# Minibinder variants against Meloidogyne major sperm protein

The binder covered a patch of β-strands and adjoining loops on the major sperm protein of the nematode Meloidogyne, a surface that mixes charged side chains with small polar and hydrophobic ones. All structures and outcomes here were computed, and none was tested experimentally.

Target sequence: MPTHQLNTSITSVNFFKSAASTIAMAVQVDPPSVQLPAGGGNVALKLINAGLEQRFAYKLRSSNNEHYRVNPVFGFVEPNSAATITVDRLPGPPKADDRLEICFTTVPPDAADARALFPPGSSGDFKLDVPVAAT

Starting binder: SALRRRRRKLRRLLRKMQRKLERLEQQLRRAREAGEPPDGPRSMRLRRKIRALKEKMFEVNDEISYLSEMINPTGELGAYDDDDQ

Backbone model:
Amino acid sequence: MPTHQLNTSITSVNFFKSAASTIAMAVQVDPPSVQLPAGGGNVALKLINAGLEQRFAYKLRSSNNEHYRVNPVFGFVEPNSAATITVDRLPGPPKADDRLEICFTTVPPDAADARALFPPGSSGDFKLDVPVAAT
Amino acid sequence: SALRRRRRKLRRLLRKMQRKLERLEQQLRRAREAGEPPDGPRSMRLRRKIRALKEKMFEVNDEISYLSEMINPTGELGAYDDDDQ
Repeated sequence: MPTHQLNTSITSVNFFKSAASTIAMAVQVDPPSVQLPAGGGNVALKLINAGLEQRFAYKLRSSNNEHYRVNPVFGFVEPNSAATITVDRLPGPPKADDRLEICFTTVPPDAADARALFPPGSSGDFKLDVPVAAT
Repeated sequence: SALRRRRRKLRRLLRKMQRKLERLEQQLRRAREAGEPPDGPRSMRLRRKIRALKEKMFEVNDEISYLSEMINPTGELGAYDDDDQ
């Protein structure tokens, strides 16, 4: 019985779960890796926030700014929602060892500028890596 | 401006790091061509150096991107500007 018989035991155990652990479990990127033609192309990444309450901010980092354009570089992902990031490949030689890093942090109540939440060297509360290859 | 000067300094550093990376990768290729084992102590030491250097270059590239957004806020990673030479 979900609601009537479990409230004492389940509530006590769940009280001590951390917010950071919950955020890390709730966030996914789709697709989990990118392959694009070396001569050019694009793909959309979906950042999926499966959490019901926690909003977070994100920042994109890249190993290769010469051949990839990524938009937007900062943003927010609302609870129970997704955000879309566009990755454009410019023409260049094939390369198999690039990556994107997506950094996330919890959002202060009055935050309106995701960039301000990521000073230089900041990696946020957690990260997702997206391998990127051009063939 | 001070931001553009800092970014040019970091771009010069990144080019120096790229040349060092090329030398390390060449040493690893030469070891392989000479028949050294891929799991031998020199090859493993070179791979560790290459990995560490790539991580440092990633962080330098990230600071360049941060400065680029401060200089010309586009909301796009890798956007062009006049210092992209």

The 85-residue binder met the target through its second helix and the loop after it. Each variant was built on and compared with the reference, meaning the best design up to that point.

## D62A

Predicted affinity for the D62A variant dropped sharply. Asp62, on the binder's second helix, had formed salt bridges with target Lys59 and Arg61. With alanine there, the complex could not be modelled with confidence, which suggested that the starting design relied on an acid facing this basic pair. The swap was dropped.

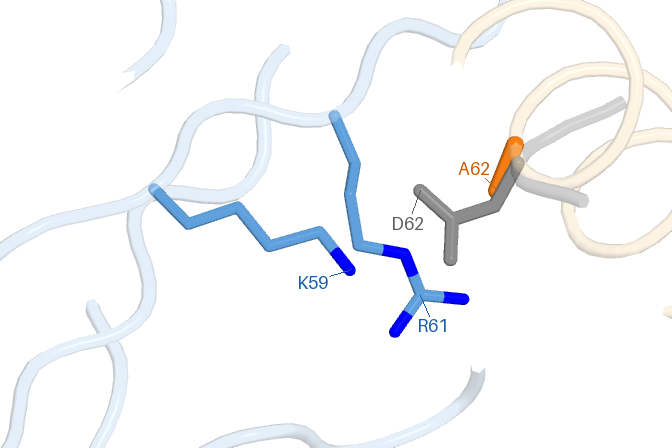
D62A beside target Lys59 and Arg61, with the old side chain in gray, the new one in orange and target residues in blue. Here and below, any dashes link polar atoms that lie close in one sampled model; the discussion ignores those that don't recur across predictions.

## N61E

Given N61E, the variant was expected to bind better than the reference. Binder Asn61, on the second helix, had only grazed target Ser62, Ser63 and Asn65. Glutamate made a hydrogen bond to that Asn65, plausibly because a carboxylate is a good acceptor for an amide. This variant became the reference.

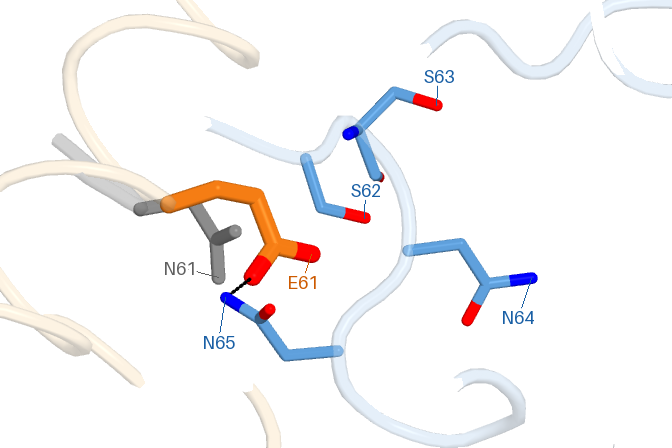
N61E with target Ser62, Ser63, Asn64 and Asn65.

## K54L

With K54L, the binder was predicted to hold the target far less strongly. Lys54, earlier in the same helix, had formed a salt bridge with target Asp97. Leucine cannot pair with an acid, and no reliable docking arrangement emerged. Lysine stayed.

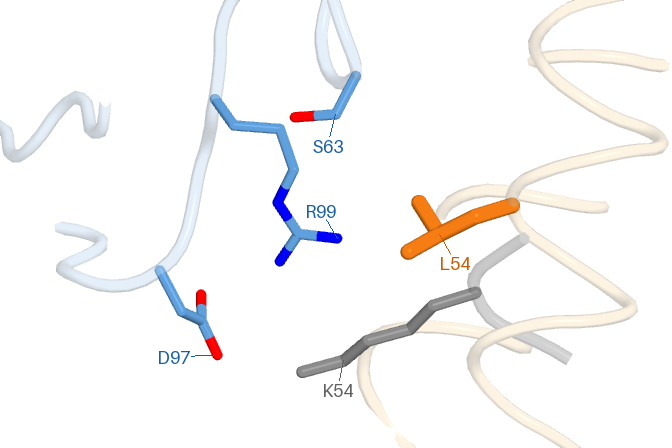
K54L with target Ser63, Asp97 and Arg99.

## R11K

R11K probably made no real difference to predicted binding. Position 11 lay on the binder's first helix, where neither arginine nor lysine kept up a contact with the target, and the swap preserved the charge. It was not carried forward.

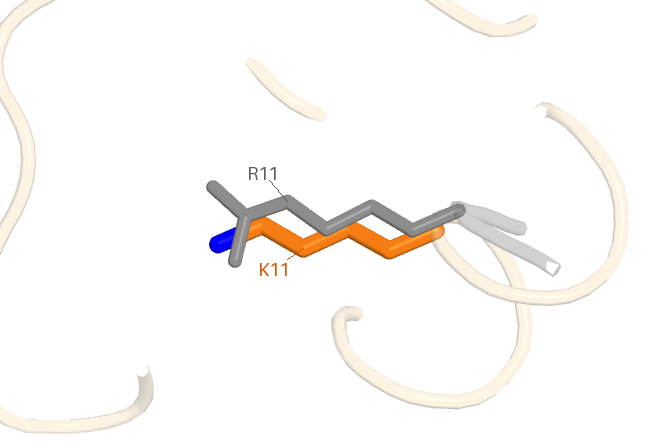
R11K, with no target residue near enough to be drawn.

## K54P

Predicted affinity went down for K54P. Binder Pro54 had no lasting contact with the target, so the bridge to target Asp97 was again the likely loss. Proline also tends to disturb helices, and the contacts did not explain why it cost less than leucine. The reference was unchanged.

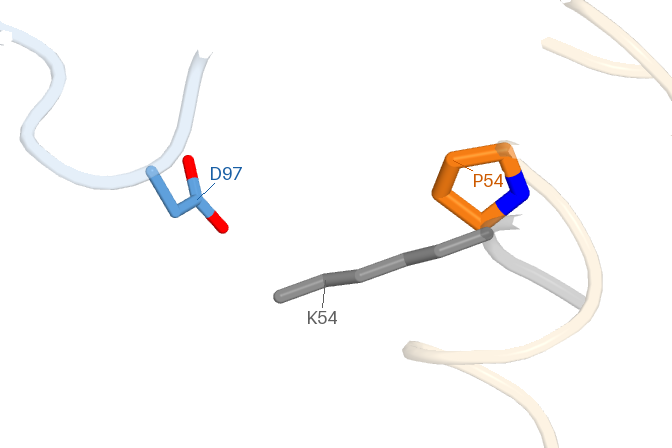
K54P with target Asp97.

## Y66D

The Y66D variant was expected to surpass the reference in binding. Tyr66, on the binder's second helix, had rested against target Pro120. Aspartate kept that contact and added a salt bridge to target Lys59 and a hydrogen bond to the backbone of Gly121, so a small acid seemed to use this site more fully than the ring. Binder Glu69 and Met70 also gained packing against target Phe74 and Pro120, respectively. The swap joined N61E in the reference.

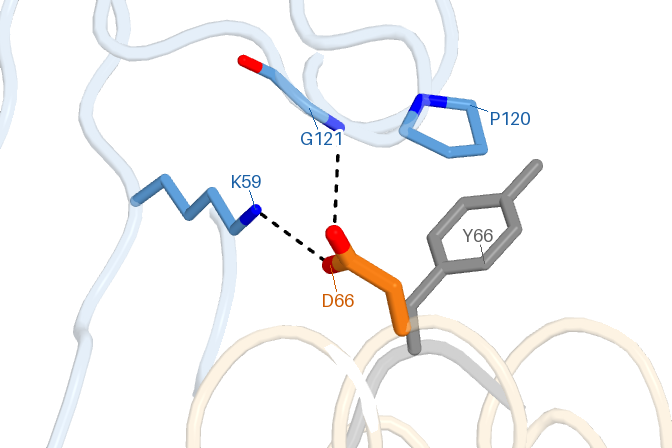
Y66D with target Lys59, Pro120 and Gly121.

## E61D

Edited by E61D, the binder was modelled to bind about as strongly as before. The shorter acid gave up packing on target Ser63 but kept the hydrogen bond to target Asn65, apparently the more important contact. The packing just gained by binder Glu69 and Met70 also disappeared, at no evident net cost. Glu61 was retained.

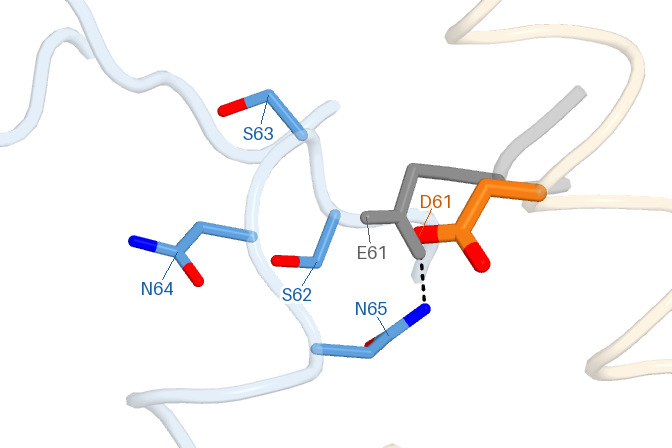
E61D with target Ser62, Ser63, Asn64 and Asn65.

## D66M

D66M probably impaired binding, according to the prediction. Methionine merely brushed target Lys59, losing the salt bridge and the contacts with Pro120 and Gly121, while binder Glu69 came away from target Phe74. As with tyrosine, an uncharged side chain seemed a poorer partner for the lysine. Asp66 stayed.

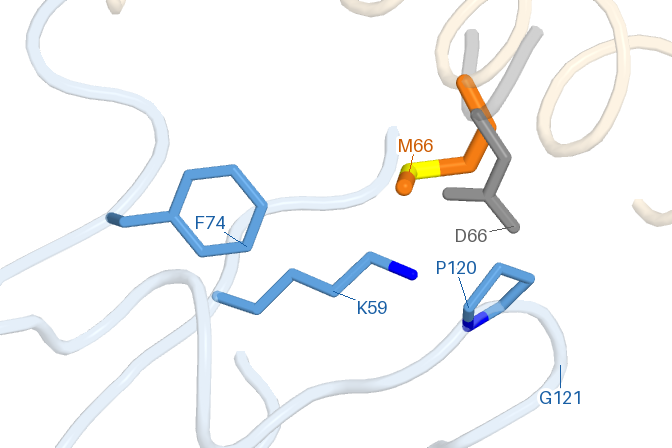
D66M with target Lys59, Phe74, Pro120 and Gly121.

## E61P

Computed affinity for E61P fell steeply. Binder Glu61 had packed on target Ser63 and hydrogen-bonded to Asn65, whereas the proline variant had no dependable placement. Asparagine had been tolerated here without that bond, so disruption of the binding helix was probably part of the damage. The swap was discarded.

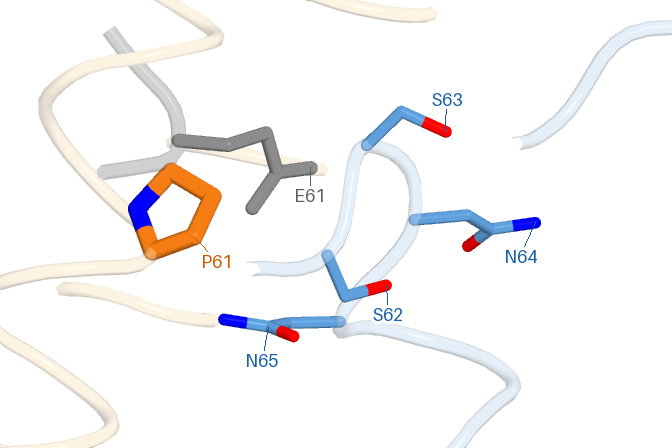
E61P with target Ser62, Ser63, Asn64 and Asn65.

## D62E/A79Q

Given D62E/A79Q, the variant was expected to fall far short of the reference in binding. Binder Asp62 had bridged target Lys59 and Arg61, while Ala79, in the binder's loop, had hardly reached target Arg69. The new complex was too uncertain to interpret. Glutamate kept the charge but may have been too long for the site, although the two swaps were not separated. Neither was kept.

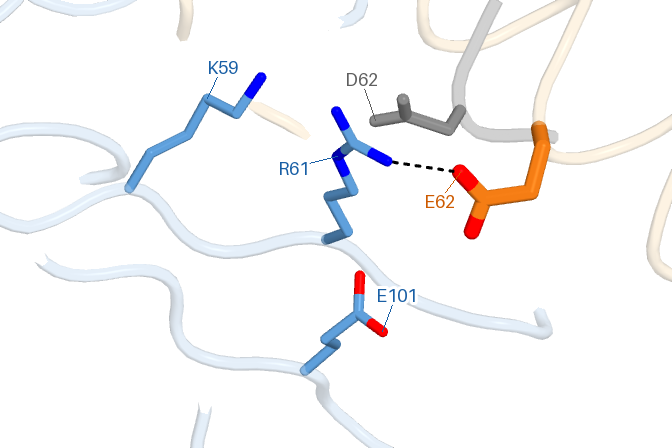
D62E with target Lys59, Arg61 and Glu101.

## A79S

With A79S, the binder was predicted to bind about as strongly as the reference. Serine, like alanine, only skimmed target Arg69, so the added hydroxyl apparently found little to do at this edge of the interface. Ala79 remained.

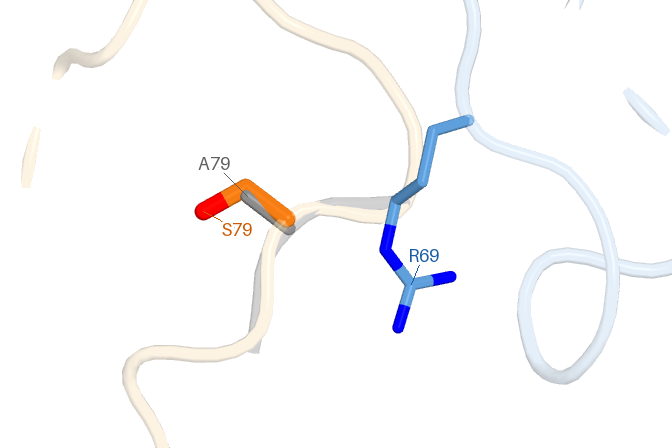
A79S with target Arg69.

## D62A/E69Q

D62A/E69Q probably improved binding, the prediction indicated. Binder Ala62 still packed on target Arg61 but gave up both salt bridges. Near the end of the helix, binder Gln69 stayed against target Phe74 and replaced glutamate's salt bridge to Arg115 with a hydrogen bond. The backbone of binder Thr74 also bonded to Arg115, and binder Glu61 gained packing on target Asn65. In the binder's loop, Glu76 and Leu77 lost contact with target Asn71 and Asn65, respectively.

D62A alone had been very damaging in the starting design. Binder Asp66 now paired with target Lys59, which may have made Asp62 dispensable, but neither swap was tested singly on this background. Both entered the reference.

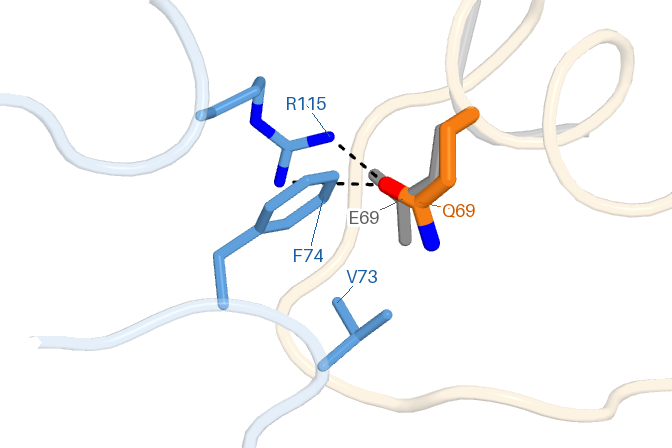
E69Q with target Val73, Phe74 and Arg115.

## F58R

Predicted affinity for F58R went down a long way. Phe58, on the binder's second helix, had lain across target Arg61, Ser62, Ser63, Arg99 and Glu101. Arginine removed the ring and brought a positive charge toward two target arginines, and no convincing complex resulted. Either change could have been responsible. Phe58 was kept.

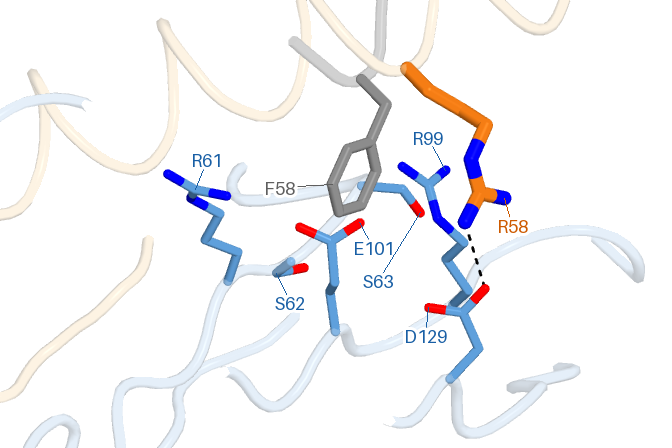
F58R with target Arg61, Ser62, Ser63, Arg99, Glu101 and Asp129.

## E76D

The E76D variant was expected to bind less well than the reference. Glu76, in the binder's loop, had packed along target Arg69 while lying near the like-charged Asp88. Aspartate touched target Asn71 instead. The longer side chain's contact with the arginine seemed to outweigh any repulsion, and Glu76 stayed.

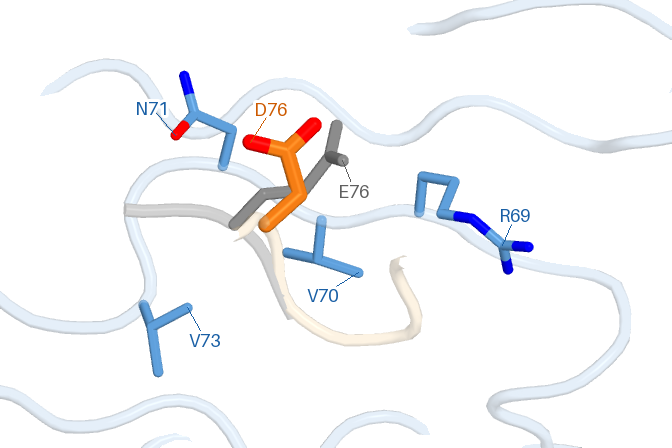
E76D with target Arg69, Val70, Asn71 and Val73.

## F58L/E61N

Edited by F58L/E61N, the binder was predicted to bind much less strongly. The swaps removed the ring that covered target Arg61 and Arg99, together with the acid that hydrogen-bonded to both the side chain and backbone of target Asn65. The binder's position became uncertain, and this variant alone could not apportion the loss. Both swaps were set aside.

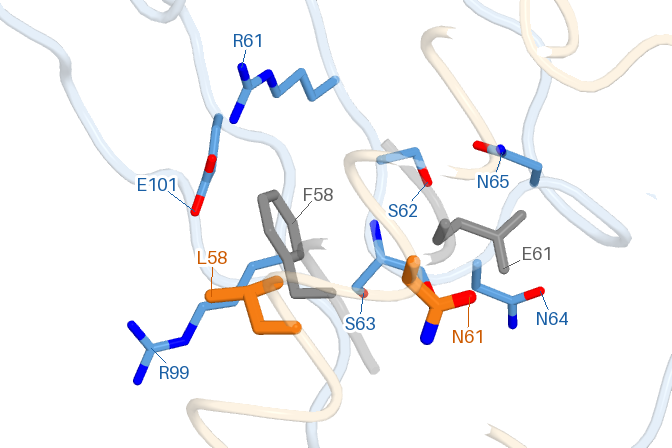
F58L/E61N with target Arg61, Ser62, Ser63, Asn64, Asn65, Arg99 and Glu101.

## E25Y/D66E

E25Y/D66E probably weakened binding in the modelled complex. On the binder's first helix, Glu25 had sat near the like-charged target Asp97, which tyrosine only grazed. Binder Glu66 reproduced aspartate's contacts with target Lys59, Pro120 and Gly121. The contacts therefore did not account for the decline, and neither swap could be singled out. The reference stood.

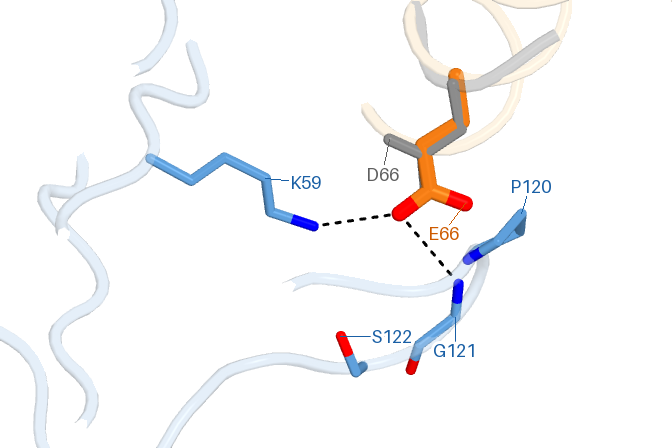
D66E with target Lys59, Pro120, Gly121 and Ser122.

## F58I

Predicted affinity for F58I was far lower. Isoleucine kept binder position 58 hydrophobic, yet gave no trustworthy model of the complex. Its compact, branched side chain presumably could not cover the surface from target Arg61 to Glu101 as the flat ring had. It was not adopted.

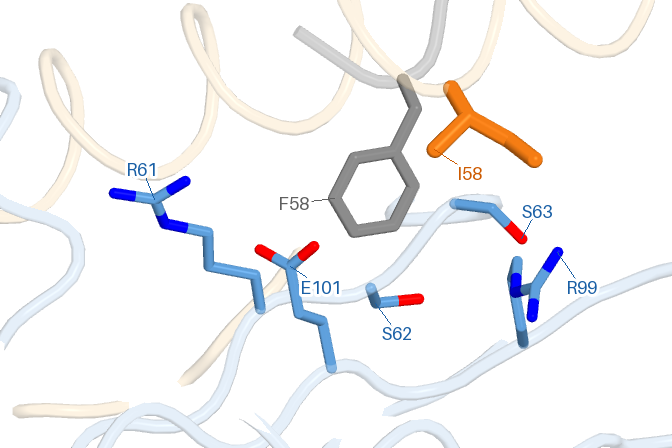
F58I with target Arg61, Ser62, Ser63, Arg99 and Glu101.

## F58L

Given F58L alone, the variant was expected to trail the reference widely in binding. Again the binder found no well-defined placement, so this swap was enough for a large loss without E61N. Leucine suits helices well, which pointed to the missing aromatic face, able to stack against target arginines, as the problem shared by the replacements at 58. Phenylalanine stayed.

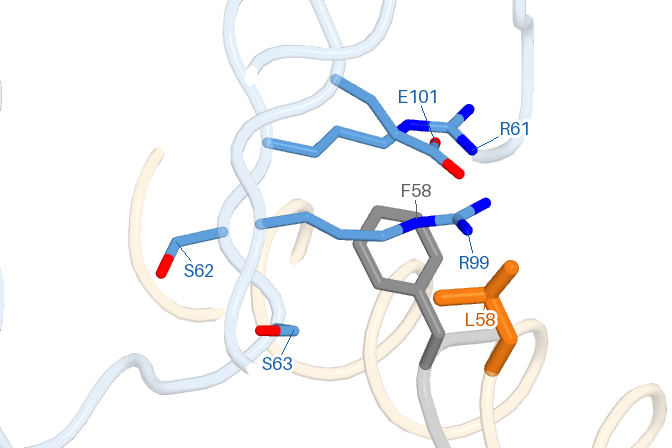
F58L with target Arg61, Ser62, Ser63, Arg99 and Glu101.

## The final design

The best design carried N61E/D62A/Y66D/E69Q. It was predicted to bind far better than the starting binder, with a confidently modelled interface.

Final binder: SALRRRRRKLRRLLRKMQRKLERLEQQLRRAREAGEPPDGPRSMRLRRKIRALKEKMFEVEAEISDLSQMINPTGELGAYDDDDQ

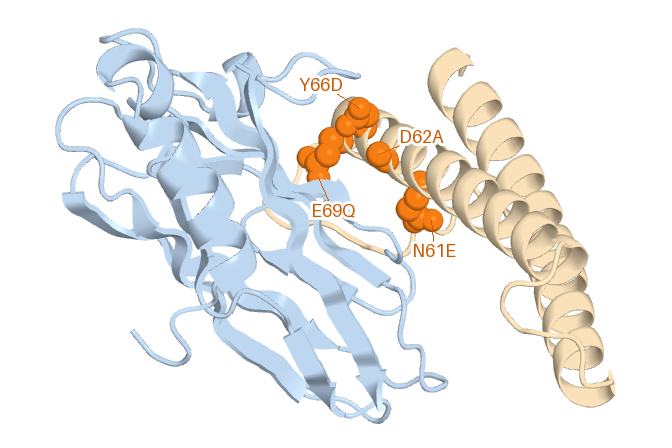
The final complex, with the target in pale blue, the binder in pale orange and side chains that differ from the start as orange spheres.

## What the target wants from a binder

The predictions favored phenylalanine at binder position 58, lying over target Arg61 and Arg99, and lysine at 54, paired with target Asp97. They preferred an acid of either length at binder 61 to hydrogen-bond with target Asn65, aspartate at 66 to engage target Lys59 and the Gly121 backbone, and glutamate at 76 against target Arg69. Alanine at binder 62 was favored only in the company of Glu61, Asp66 and Gln69, the last contacting target Phe74 and Arg115.

Other modelled contacts were never varied. Binder Glu59 bridged to target Arg61, and binder Ser65 bonded to target Asn65. In the binder's loop, Gly75 and Leu77 made backbone hydrogen bonds with target Val73 and Val70, respectively, and the leucine also packed across the strand surface.

The predictions argued against aliphatic or basic replacements for binder Phe58, proline in the binding helix, and leaving target Asp97 or Lys59 without an oppositely charged partner. Conservative swaps at binder positions 11 and 79 offered no expected gain.